A helical minibinder against a bacterial ferredoxin domain

The starting design was a 79-residue minibinder that laid its first helix across a helical face of a bacterial (2Fe-2S) ferredoxin domain-containing protein. All structures and outcomes here are computed, and experiments might show something different.

Target sequence: MGAKDLTQVERHIFLCNGTACNEKGAEGVVVLLRQMVKEIGMDTRIHTTRTRCNGRCDDGPIVIIQPDGVWYGAVTPSVAQEIVLDHLSDNLVVDSHILYRWGASIITSQVKPRP

Starting binder sequence: SEQAEKELQWTLERIEFAYRYQAHRRRKALREIDAGARAGLSPAETRRLRRQATINKIRNRAIMLRNVILDAIARARAQ

Co-folded model of the target and the binder:
Amino acid sequence: MGAKDLTQVERHIFLCNGTACNEKGAEGVVVLLRQMVKEIGMDTRIHTTRTRCNGRCDDGPIVIIQPDGVWYGAVTPSVAQEIVLDHLSDNLVVDSHILYRWGASIITSQVKPRP
Amino acid sequence: SEQAEKELQWTLERIEFAYRYQAHRRRKALREIDAGARAGLSPAETRRLRRQATINKIRNRAIMLRNVILDAIARARAQ
């Protein structure tokens, strides 16, 4: 696991593991997302960082992908699989779980359905 | 223990992922083959490539599943 060659990194993923996100299962999201990235052969192109709280606890678990500028909310293990398959592998953002895209004037809380 | 139950659940998720990922890769390959067929790829080559995509799915999934299971066994023995 030596030092990562940052010049090869195409995306940096921040995985919120603050207290509230961990209560919602964020530890499992970190473990699984990192393993899945390795399994699809993108370990050198994708860097991940476990962070403390990013300020959106009620919408957690939170996953942030840069430079794409996408914040995902309510990221379960199944959602993490979708992110890896669609967003990381195919460059197709998983719209149903976007909380925020950089530059937007609104925050989408689709992960918290309303009647 | 709670940790052992979490690790079992994570192993089950990795198994599911092996299926979903290899099916996803096959679907992507089929879309590319279909585009090639519309651009003039012969029917015989199209059939060959489709067959290869299915073979790749099965082979690569088996490799992933073996590794997932071996990792899970190693973790269980370490606890």
């Amino acid at each position: 696991m030596g030092a990562k060659d940052l010049t090869q990194v195409e995306r940096h993923i921040f995985l919120c593991n603050g207290t509230a996100c961990n209560e919602k299962g964020a530890e499992g999201v970190v473990v699984l997302l990192r393993q899945m990235v390795k399994e699809i052969g993108m370990d050198t192109r994708i860097h991940t960082t476990r962070t403390r709280c990013n300020g959106r606890c009620d919408d957690g678990p939170i996953v942030i992908i840069q430079p794409d500028g996408v914040w995902y909310g309510a990221v379960t293990p199944s959602v993490a699989q979708e992110i890896v398959l669609d967003h990381l592998s195919d460059n197709l953002v998983v719209d149903s779980h976007i909380l925020y895209r950089w530059g937007a004037s609104i925050i989408t809380s689709q992960v918290k359905p309303r009647p | 223990s709670e940790q052992a139950e979490k690790e079992l659940q994570w192993t089950l998720e990795r198994i599911e992922f092996a299926y979903r990922y290899q099916a996803h890769r096959r679907r992507k390959a089929l879309r590319e083959i279909d585009a090639g067929a519309r651009a003039g790829l012969s029917p015989a080559e199209t059939r060959r490539l489709r067959r290869q995509a299915t073979i790749n799915k099965i082979r690569n999934r088996a490799i992933m599943l073996r590794n997932v299971i071996l990792d899970a066994i190693a973790r269980a023995r370490a606890q």

In the middle of that helix, the binder's Phe17 sat among the target's Met36, Ile40, Gln81, Val84 and Leu85, with Tyr21 one turn along. Toward the N terminus, the binder's Trp10 and Glu13 lay against the target's Leu32, while Lys6 and Arg14 formed salt bridges to the target's Glu27 and Glu39, respectively. At the other end, the binder's His24 and Lys28 met the target's Asp90. The second helix contributed only Met64, against the target's Glu39. Each variant was made from the best design so far, the baseline, and compared with it.

Given Arg20→His/Tyr21→Glu, the binder was predicted to bind far worse. Arg20 had hydrogen-bonded to the target's Gln81, and Tyr21 had rested on the target's Ile40 and Leu85. The variant could not be placed reliably. A carboxylate beside those greasy side chains is a plausible cause, though the shorter histidine may have contributed.

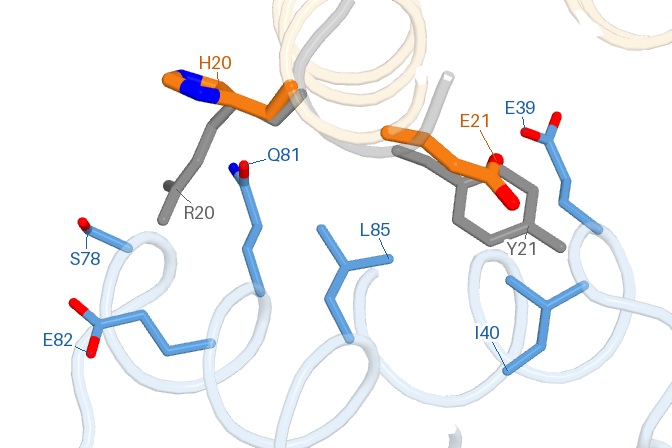
Arg20→His/Tyr21→Glu near the target's Ile40, Gln81 and Leu85, with old side chains gray, new ones orange and target residues blue. In every panel, a dashed line is a polar contact in that particular model; the text follows the consensus of the predictions, so the two can differ.

Trp10→His/Arg20→Lys boosted predicted binding. Histidine kept the target's Val31 and Leu32 but gave up the indole's contacts with Glu27 and Gly28, and lysine still hydrogen-bonded to the target's Gln81. The binder's Lys6 lost its salt bridge, and Glu13 lost a hydrogen bond to Gln81. These losses do not explain the gain, and neither edit can be credited separately. Both entered the baseline.

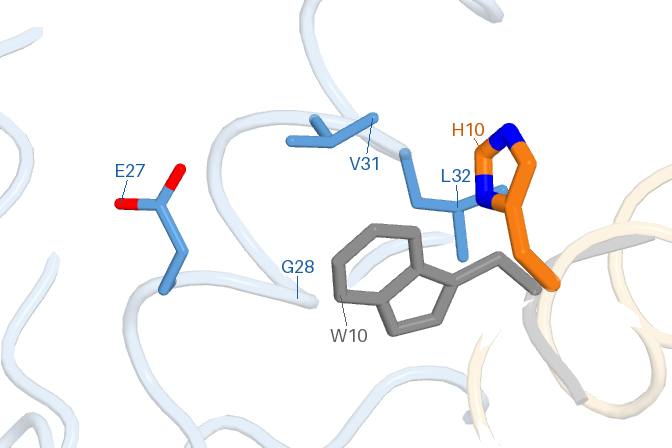
Trp10→His beside the target's Glu27, Gly28, Val31 and Leu32.

With Arg14→Ser, modelled engagement with the target faded. Arginine had lain along the target's Gln35 and paired with Glu39, whereas serine scarcely reached either. New contacts elsewhere, including a salt bridge from the binder's Asp71 to the target's Lys38, did not compensate. Length and positive charge both seemed useful here.

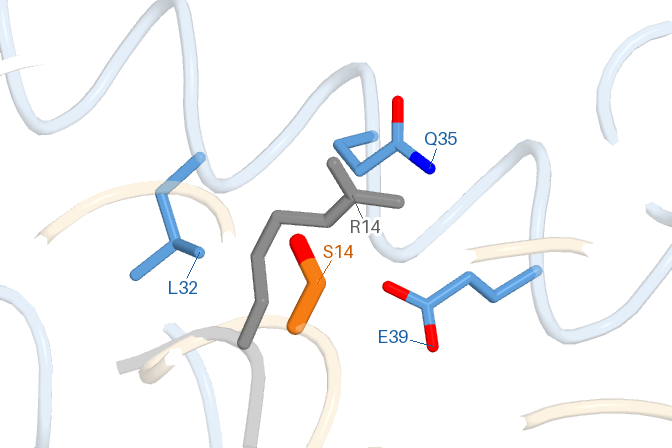
Arg14→Ser beside the target's Gln35 and Glu39.

Computationally, the His24→Lys variant bound comparably to the baseline. Histidine had touched the target's Leu85 and hydrogen-bonded to Asp90. Lysine formed salt bridges to the target's Asp86 and Asp90 and a hydrogen bond to the Leu85 backbone. Exposed ion pairs often barely repay the cost of shedding water and ordering a flexible chain, which may be why nothing was gained. His24 stayed.

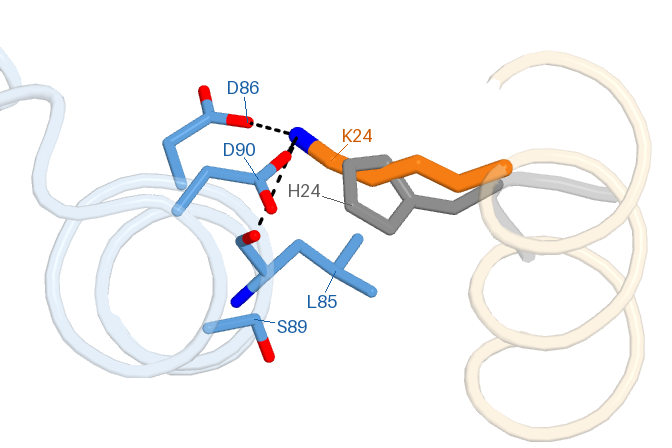
His24→Lys beside the target's Leu85, Asp86 and Asp90.

For His10→Leu, the predicted interface was about as strong as before. Leucine covered the target's Val31 and Leu32 just as histidine had, and the binder's Glu13 recovered its hydrogen bond to Gln81. The patch apparently accepted an aliphatic side chain as readily as a small ring, and the baseline kept His10.

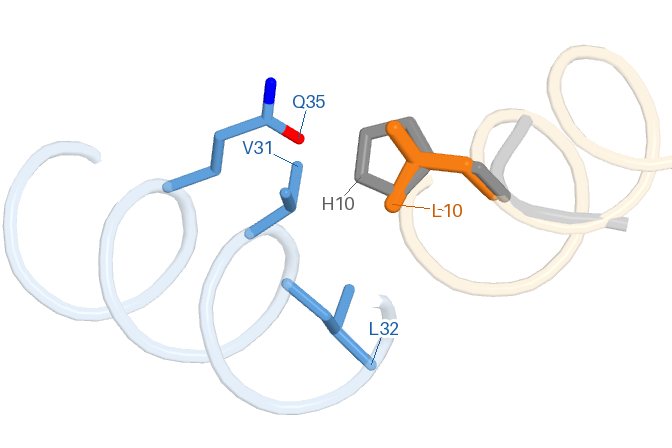
His10→Leu beside the target's Val31 and Leu32.

Judged against the baseline, Arg14→Asn/Glu16→Leu/Tyr21→Lys greatly diminished predicted binding. No dependable binding mode emerged. The edits removed Arg14's partnership with the target's Glu39, replaced the Glu16 that lay against the target's Gln81, and put a charge where Tyr21 had covered Ile40 and Leu85. Any of these could have mattered.

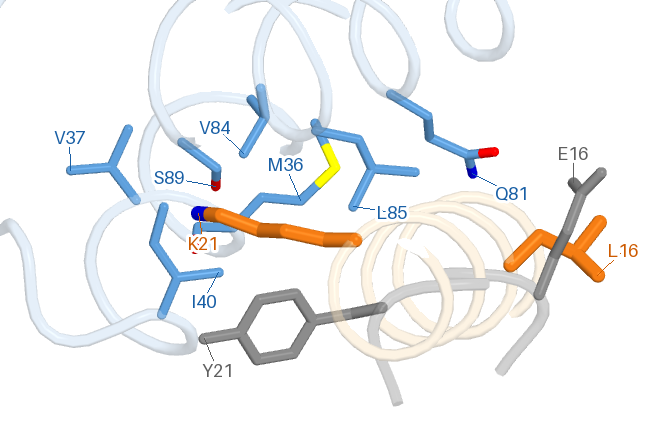
Tyr21→Lys/Glu16→Leu, laid onto the earlier design's pose, near the target's Ile40, Gln81 and Leu85.

Once given Glu13→Leu/Arg48→Leu/Ile63→Arg, the binder was expected to bind better. Leu13 made the same contacts as the glutamate, touching the target's Leu32 and Pro77 and keeping a backbone hydrogen bond to Gln81. Positions 48 and 63, on the second helix, made no lasting contact with the target before or after. Taking a charge off a nonpolar patch is the likeliest explanation, although no variant isolated it. All three edits were carried forward.

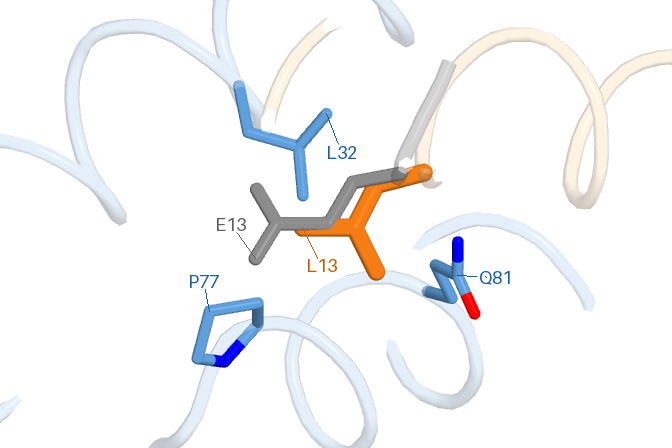
Glu13→Leu beside the target's Leu32, Pro77 and Gln81.

In this new baseline, Leu13→Val/Met64→Ala reduced computed binding. Valine still reached the target's Leu32 and Pro77, and position 64 only grazed the target's Glu39 with either side chain. The binder's Arg14, however, lost its salt bridge to Glu39. Valine is shorter than leucine and less comfortable in a helix, so the fit may have shifted, but the alanine cannot be excluded.

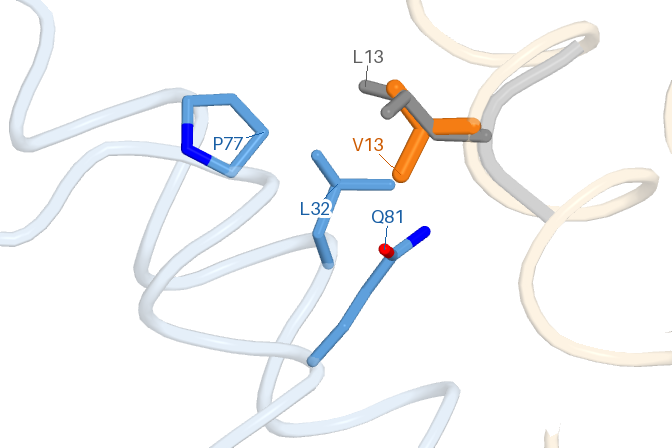
Leu13→Val beside the target's Leu32, Pro77 and Gln81.

The His10→Tyr/Phe17→Leu/His24→Ile variant's predicted engagement fell away sharply. Its position on the target was uncertain, so only the old contacts offer clues. Phe17 had filled the space among the target's Met36, Ile40, Gln81 and Val84, and His24 had given Asp90 a hydrogen bond that isoleucine cannot supply. With position 10 changing too, the cause remained open.

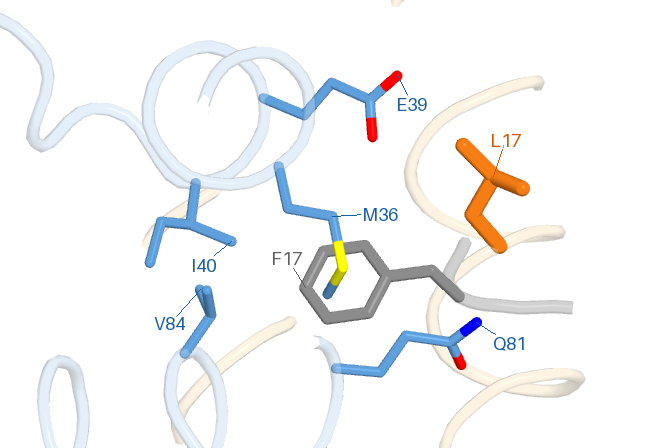
Phe17→Leu among the target's Met36, Ile40, Gln81 and Val84.

In the model, His10→Asn/Tyr21→Asn compared very unfavorably with the baseline. No convincing complex formed. His10 had covered the target's Val31 and Leu32, and Tyr21 the target's Ile40 and Leu85. A small polar amide is a poor cover for either patch, and here both changed at once.

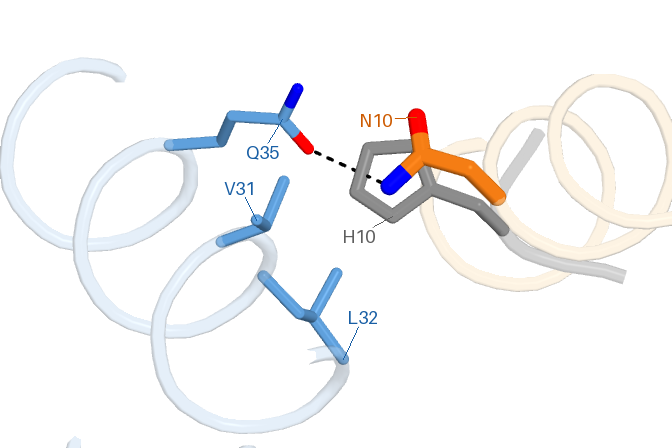
His10→Asn beside the target's Val31 and Leu32.

For Phe17→Leu/Asp71→Tyr, the interface was predicted to be far weaker. Again the binder found no settled position. Asp71 had only brushed the target's Gln35, whereas Phe17 was central, and both variants containing Leu17 had now fared badly. Leucine probably underfilled the site, though it was never tested alone.

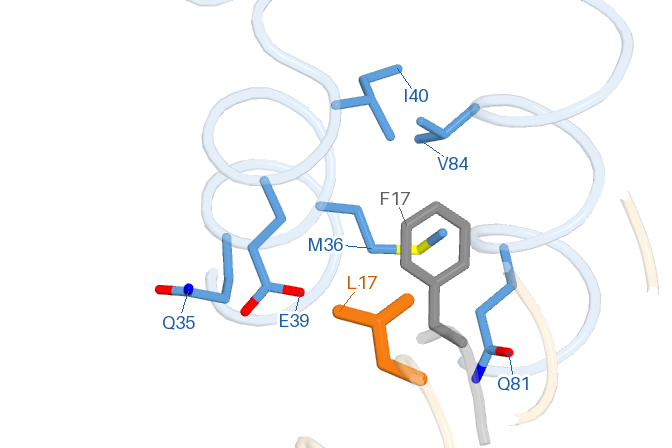
Phe17→Leu among the target's Met36, Glu39, Ile40 and Val84.

Relative to the baseline, Phe17→Trp conferred weaker predicted binding. Tryptophan kept the phenylalanine's neighbors, also reached the target's Leu85, and hydrogen-bonded to Glu39. Meanwhile the binder's Glu16 lost its hydrogen bond to the target's Gln81. The larger ring may have nudged the helix out of its preferred seat, so touching more of the target brought no benefit.

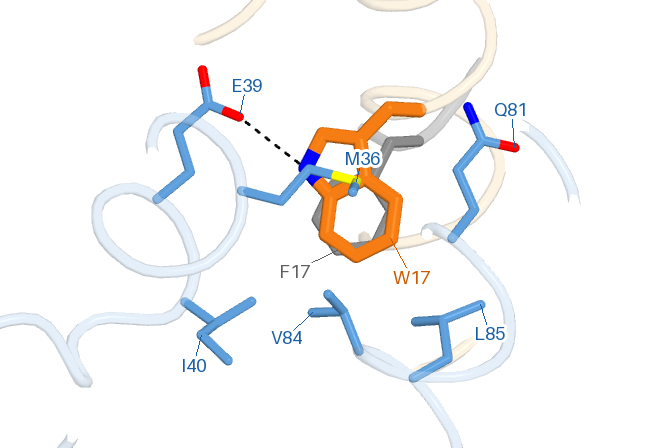
Phe17→Trp among the target's Met36, Glu39, Ile40 and Leu85.

With Glu16→Arg/Phe17→Gln/Tyr21→Met, the binder was expected to bind much more poorly. The model could not dock it with any certainty. Both aromatic rings over the target's Met36, Ile40, Val84 and Leu85 were gone, as was the glutamate that had hydrogen-bonded to Gln81. A polar amide in the hydrophobic center seems the most costly of these changes.

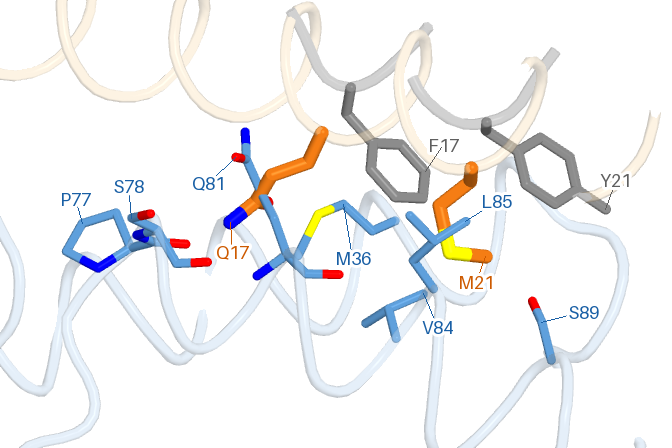
Phe17→Gln/Tyr21→Met, laid onto the earlier design's pose, near the target's Met36, Val84 and Leu85.

Leu13→Val/Phe17→Glu/Lys28→Tyr cut predicted binding severely. This variant also lacked a trustworthy placement. In the old arrangement, Glu17 would have buried a charge among the target's Met36, Ile40 and Val84, close to the like-charged Glu39. The side chain at 13 was shortened as well, and tyrosine could not reproduce Lys28's salt bridge to the target's Asp90.

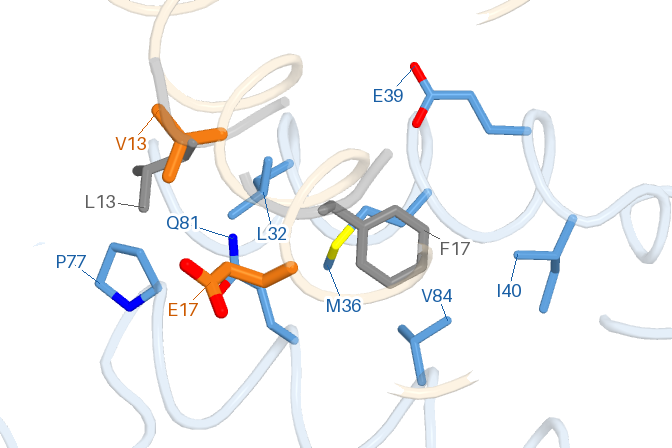
Phe17→Glu/Leu13→Val, laid onto the earlier design's pose, near the target's Leu32, Met36, Glu39 and Ile40.

For His10→Met/Arg14→Asn/Lys28→Arg, computed engagement declined. Methionine held the target's Val31 and Leu32 and added Gly28, while Arg28 preserved the salt bridge to the target's Asp90. Asn14 hydrogen-bonded to the target's Gln35 but no longer reached Glu39. That missing ion pair is the natural suspect, in keeping with the earlier serine result.

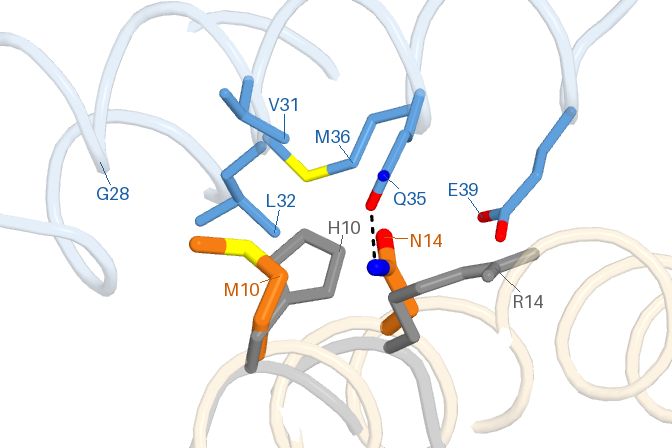
His10→Met/Arg14→Asn near the target's Val31, Leu32, Gln35 and Glu39.

Computationally, the binder carrying His10→Tyr alone bound favorably compared with the baseline. Tyrosine touched the same target residues, Val31 and Leu32, so the gain involved no new partner. Its broad ring may simply have covered them better than histidine or leucine could. The result also suggested that Tyr10 had not been the problem when combined with Leu17 and Ile24. It joined the baseline.

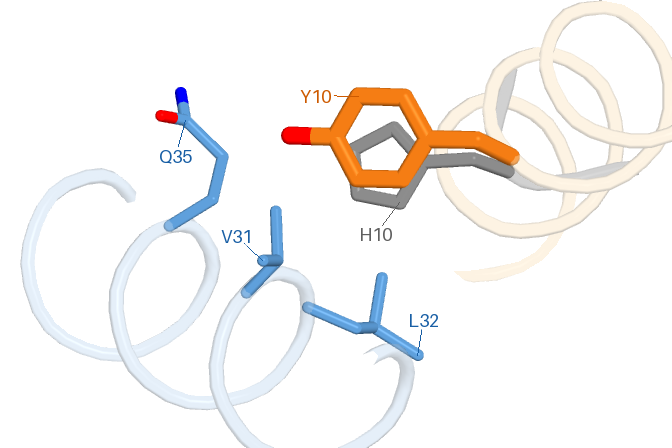
His10→Tyr beside the target's Val31 and Leu32.

For Lys20→Glu, the modelled interface bound far worse. Lysine had donated a hydrogen bond to the target's Gln81, which glutamate hardly touched, and the binder's Glu16 lost its bond to Gln81 too. Reversing the charge one turn from Glu16, opposite a target face with several acidic residues, probably added repulsion to those losses.

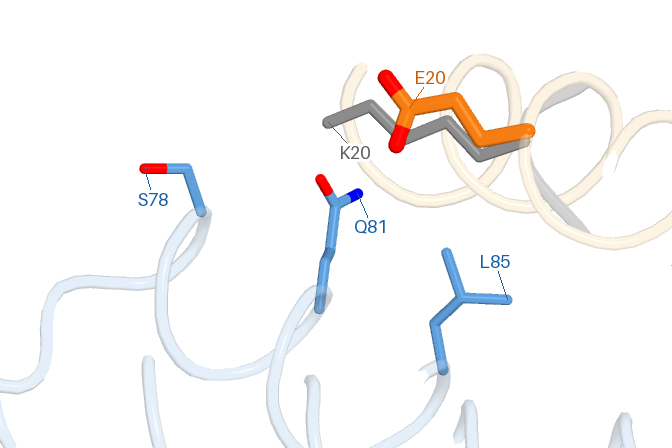
Lys20→Glu near the target's Ser78, Gln81 and Leu85.

Set against the baseline, Arg14→Tyr/Lys20→Arg brought a large drop in predicted binding. Tyr14 lay on the target's Gln35 and Glu39 but traded the salt bridge for a hydrogen bond, while Arg20 kept the bond to Gln81 and added Leu85. Elsewhere, the binder's Tyr10 slipped off the target's Leu32, Glu16 let go of Gln81, and Met64 left Glu39. Since the starting design had accommodated Arg20, the tyrosine seems the likelier cause, though the two were not separated.

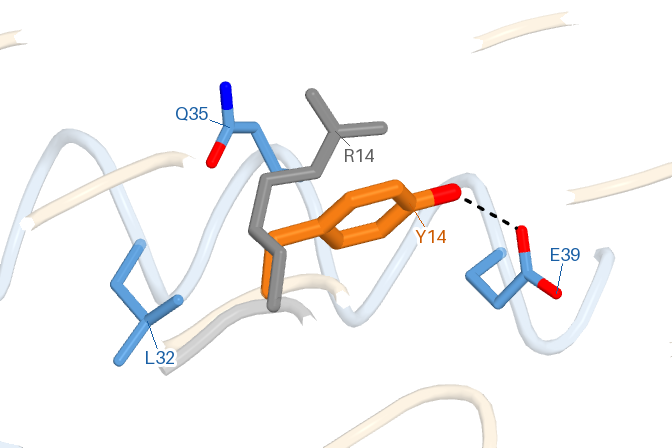
Arg14→Tyr beside the target's Leu32, Gln35 and Glu39.

The best design overall was therefore the baseline that had acquired Tyr10, differing from the start by Trp10→Tyr/Glu13→Leu/Arg20→Lys/Arg48→Leu/Ile63→Arg. It was predicted to bind far better than the starting design, with a confidently modelled interface.

Final binder sequence: SEQAEKELQYTLLRIEFAYKYQAHRRRKALREIDAGARAGLSPAETRLLRRQATINKIRNRARMLRNVILDAIARARAQ

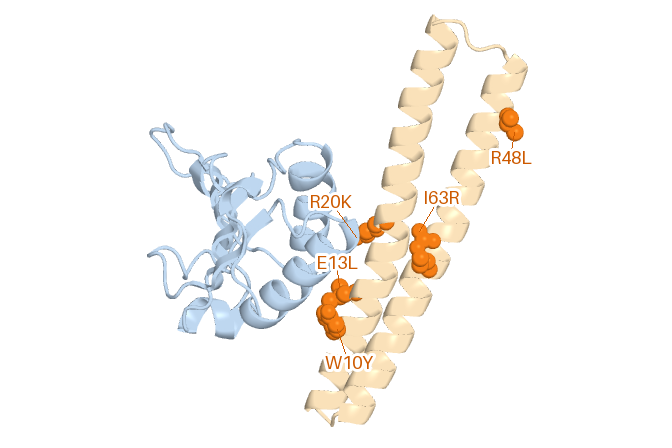
The whole final complex, with the target pale blue, the binder pale orange and the side chains that differ from the start as orange spheres.

On this target, the predictions favored a single helix presenting a nonpolar stripe with polar edges. At its center, binder position 17 was best as phenylalanine, set among the target's Met36, Ile40, Val84 and Leu85. Tyr21 continued the stripe over Ile40 and Leu85, and every variant replacing it fared far worse, although each carried other edits. Toward the N terminus, the predictions preferred tyrosine at 10 over the target's Val31 and Leu32 and, less certainly, leucine at 13 over Leu32 and Pro77.

Along the edges, they favored Arg14 paired with the target's Glu39, and Lys20 and Glu16 hydrogen-bonded to the target's Gln81. Histidine and lysine served about equally at 24, facing the target's Asp90, and the second helix offered little direct contact beyond Met64. The things to avoid were a larger ring at 17, probably also smaller or polar residues at 17 or 21, a neutral residue at 14, and an acid at 20. Extra contacts alone did not ensure better predicted binding.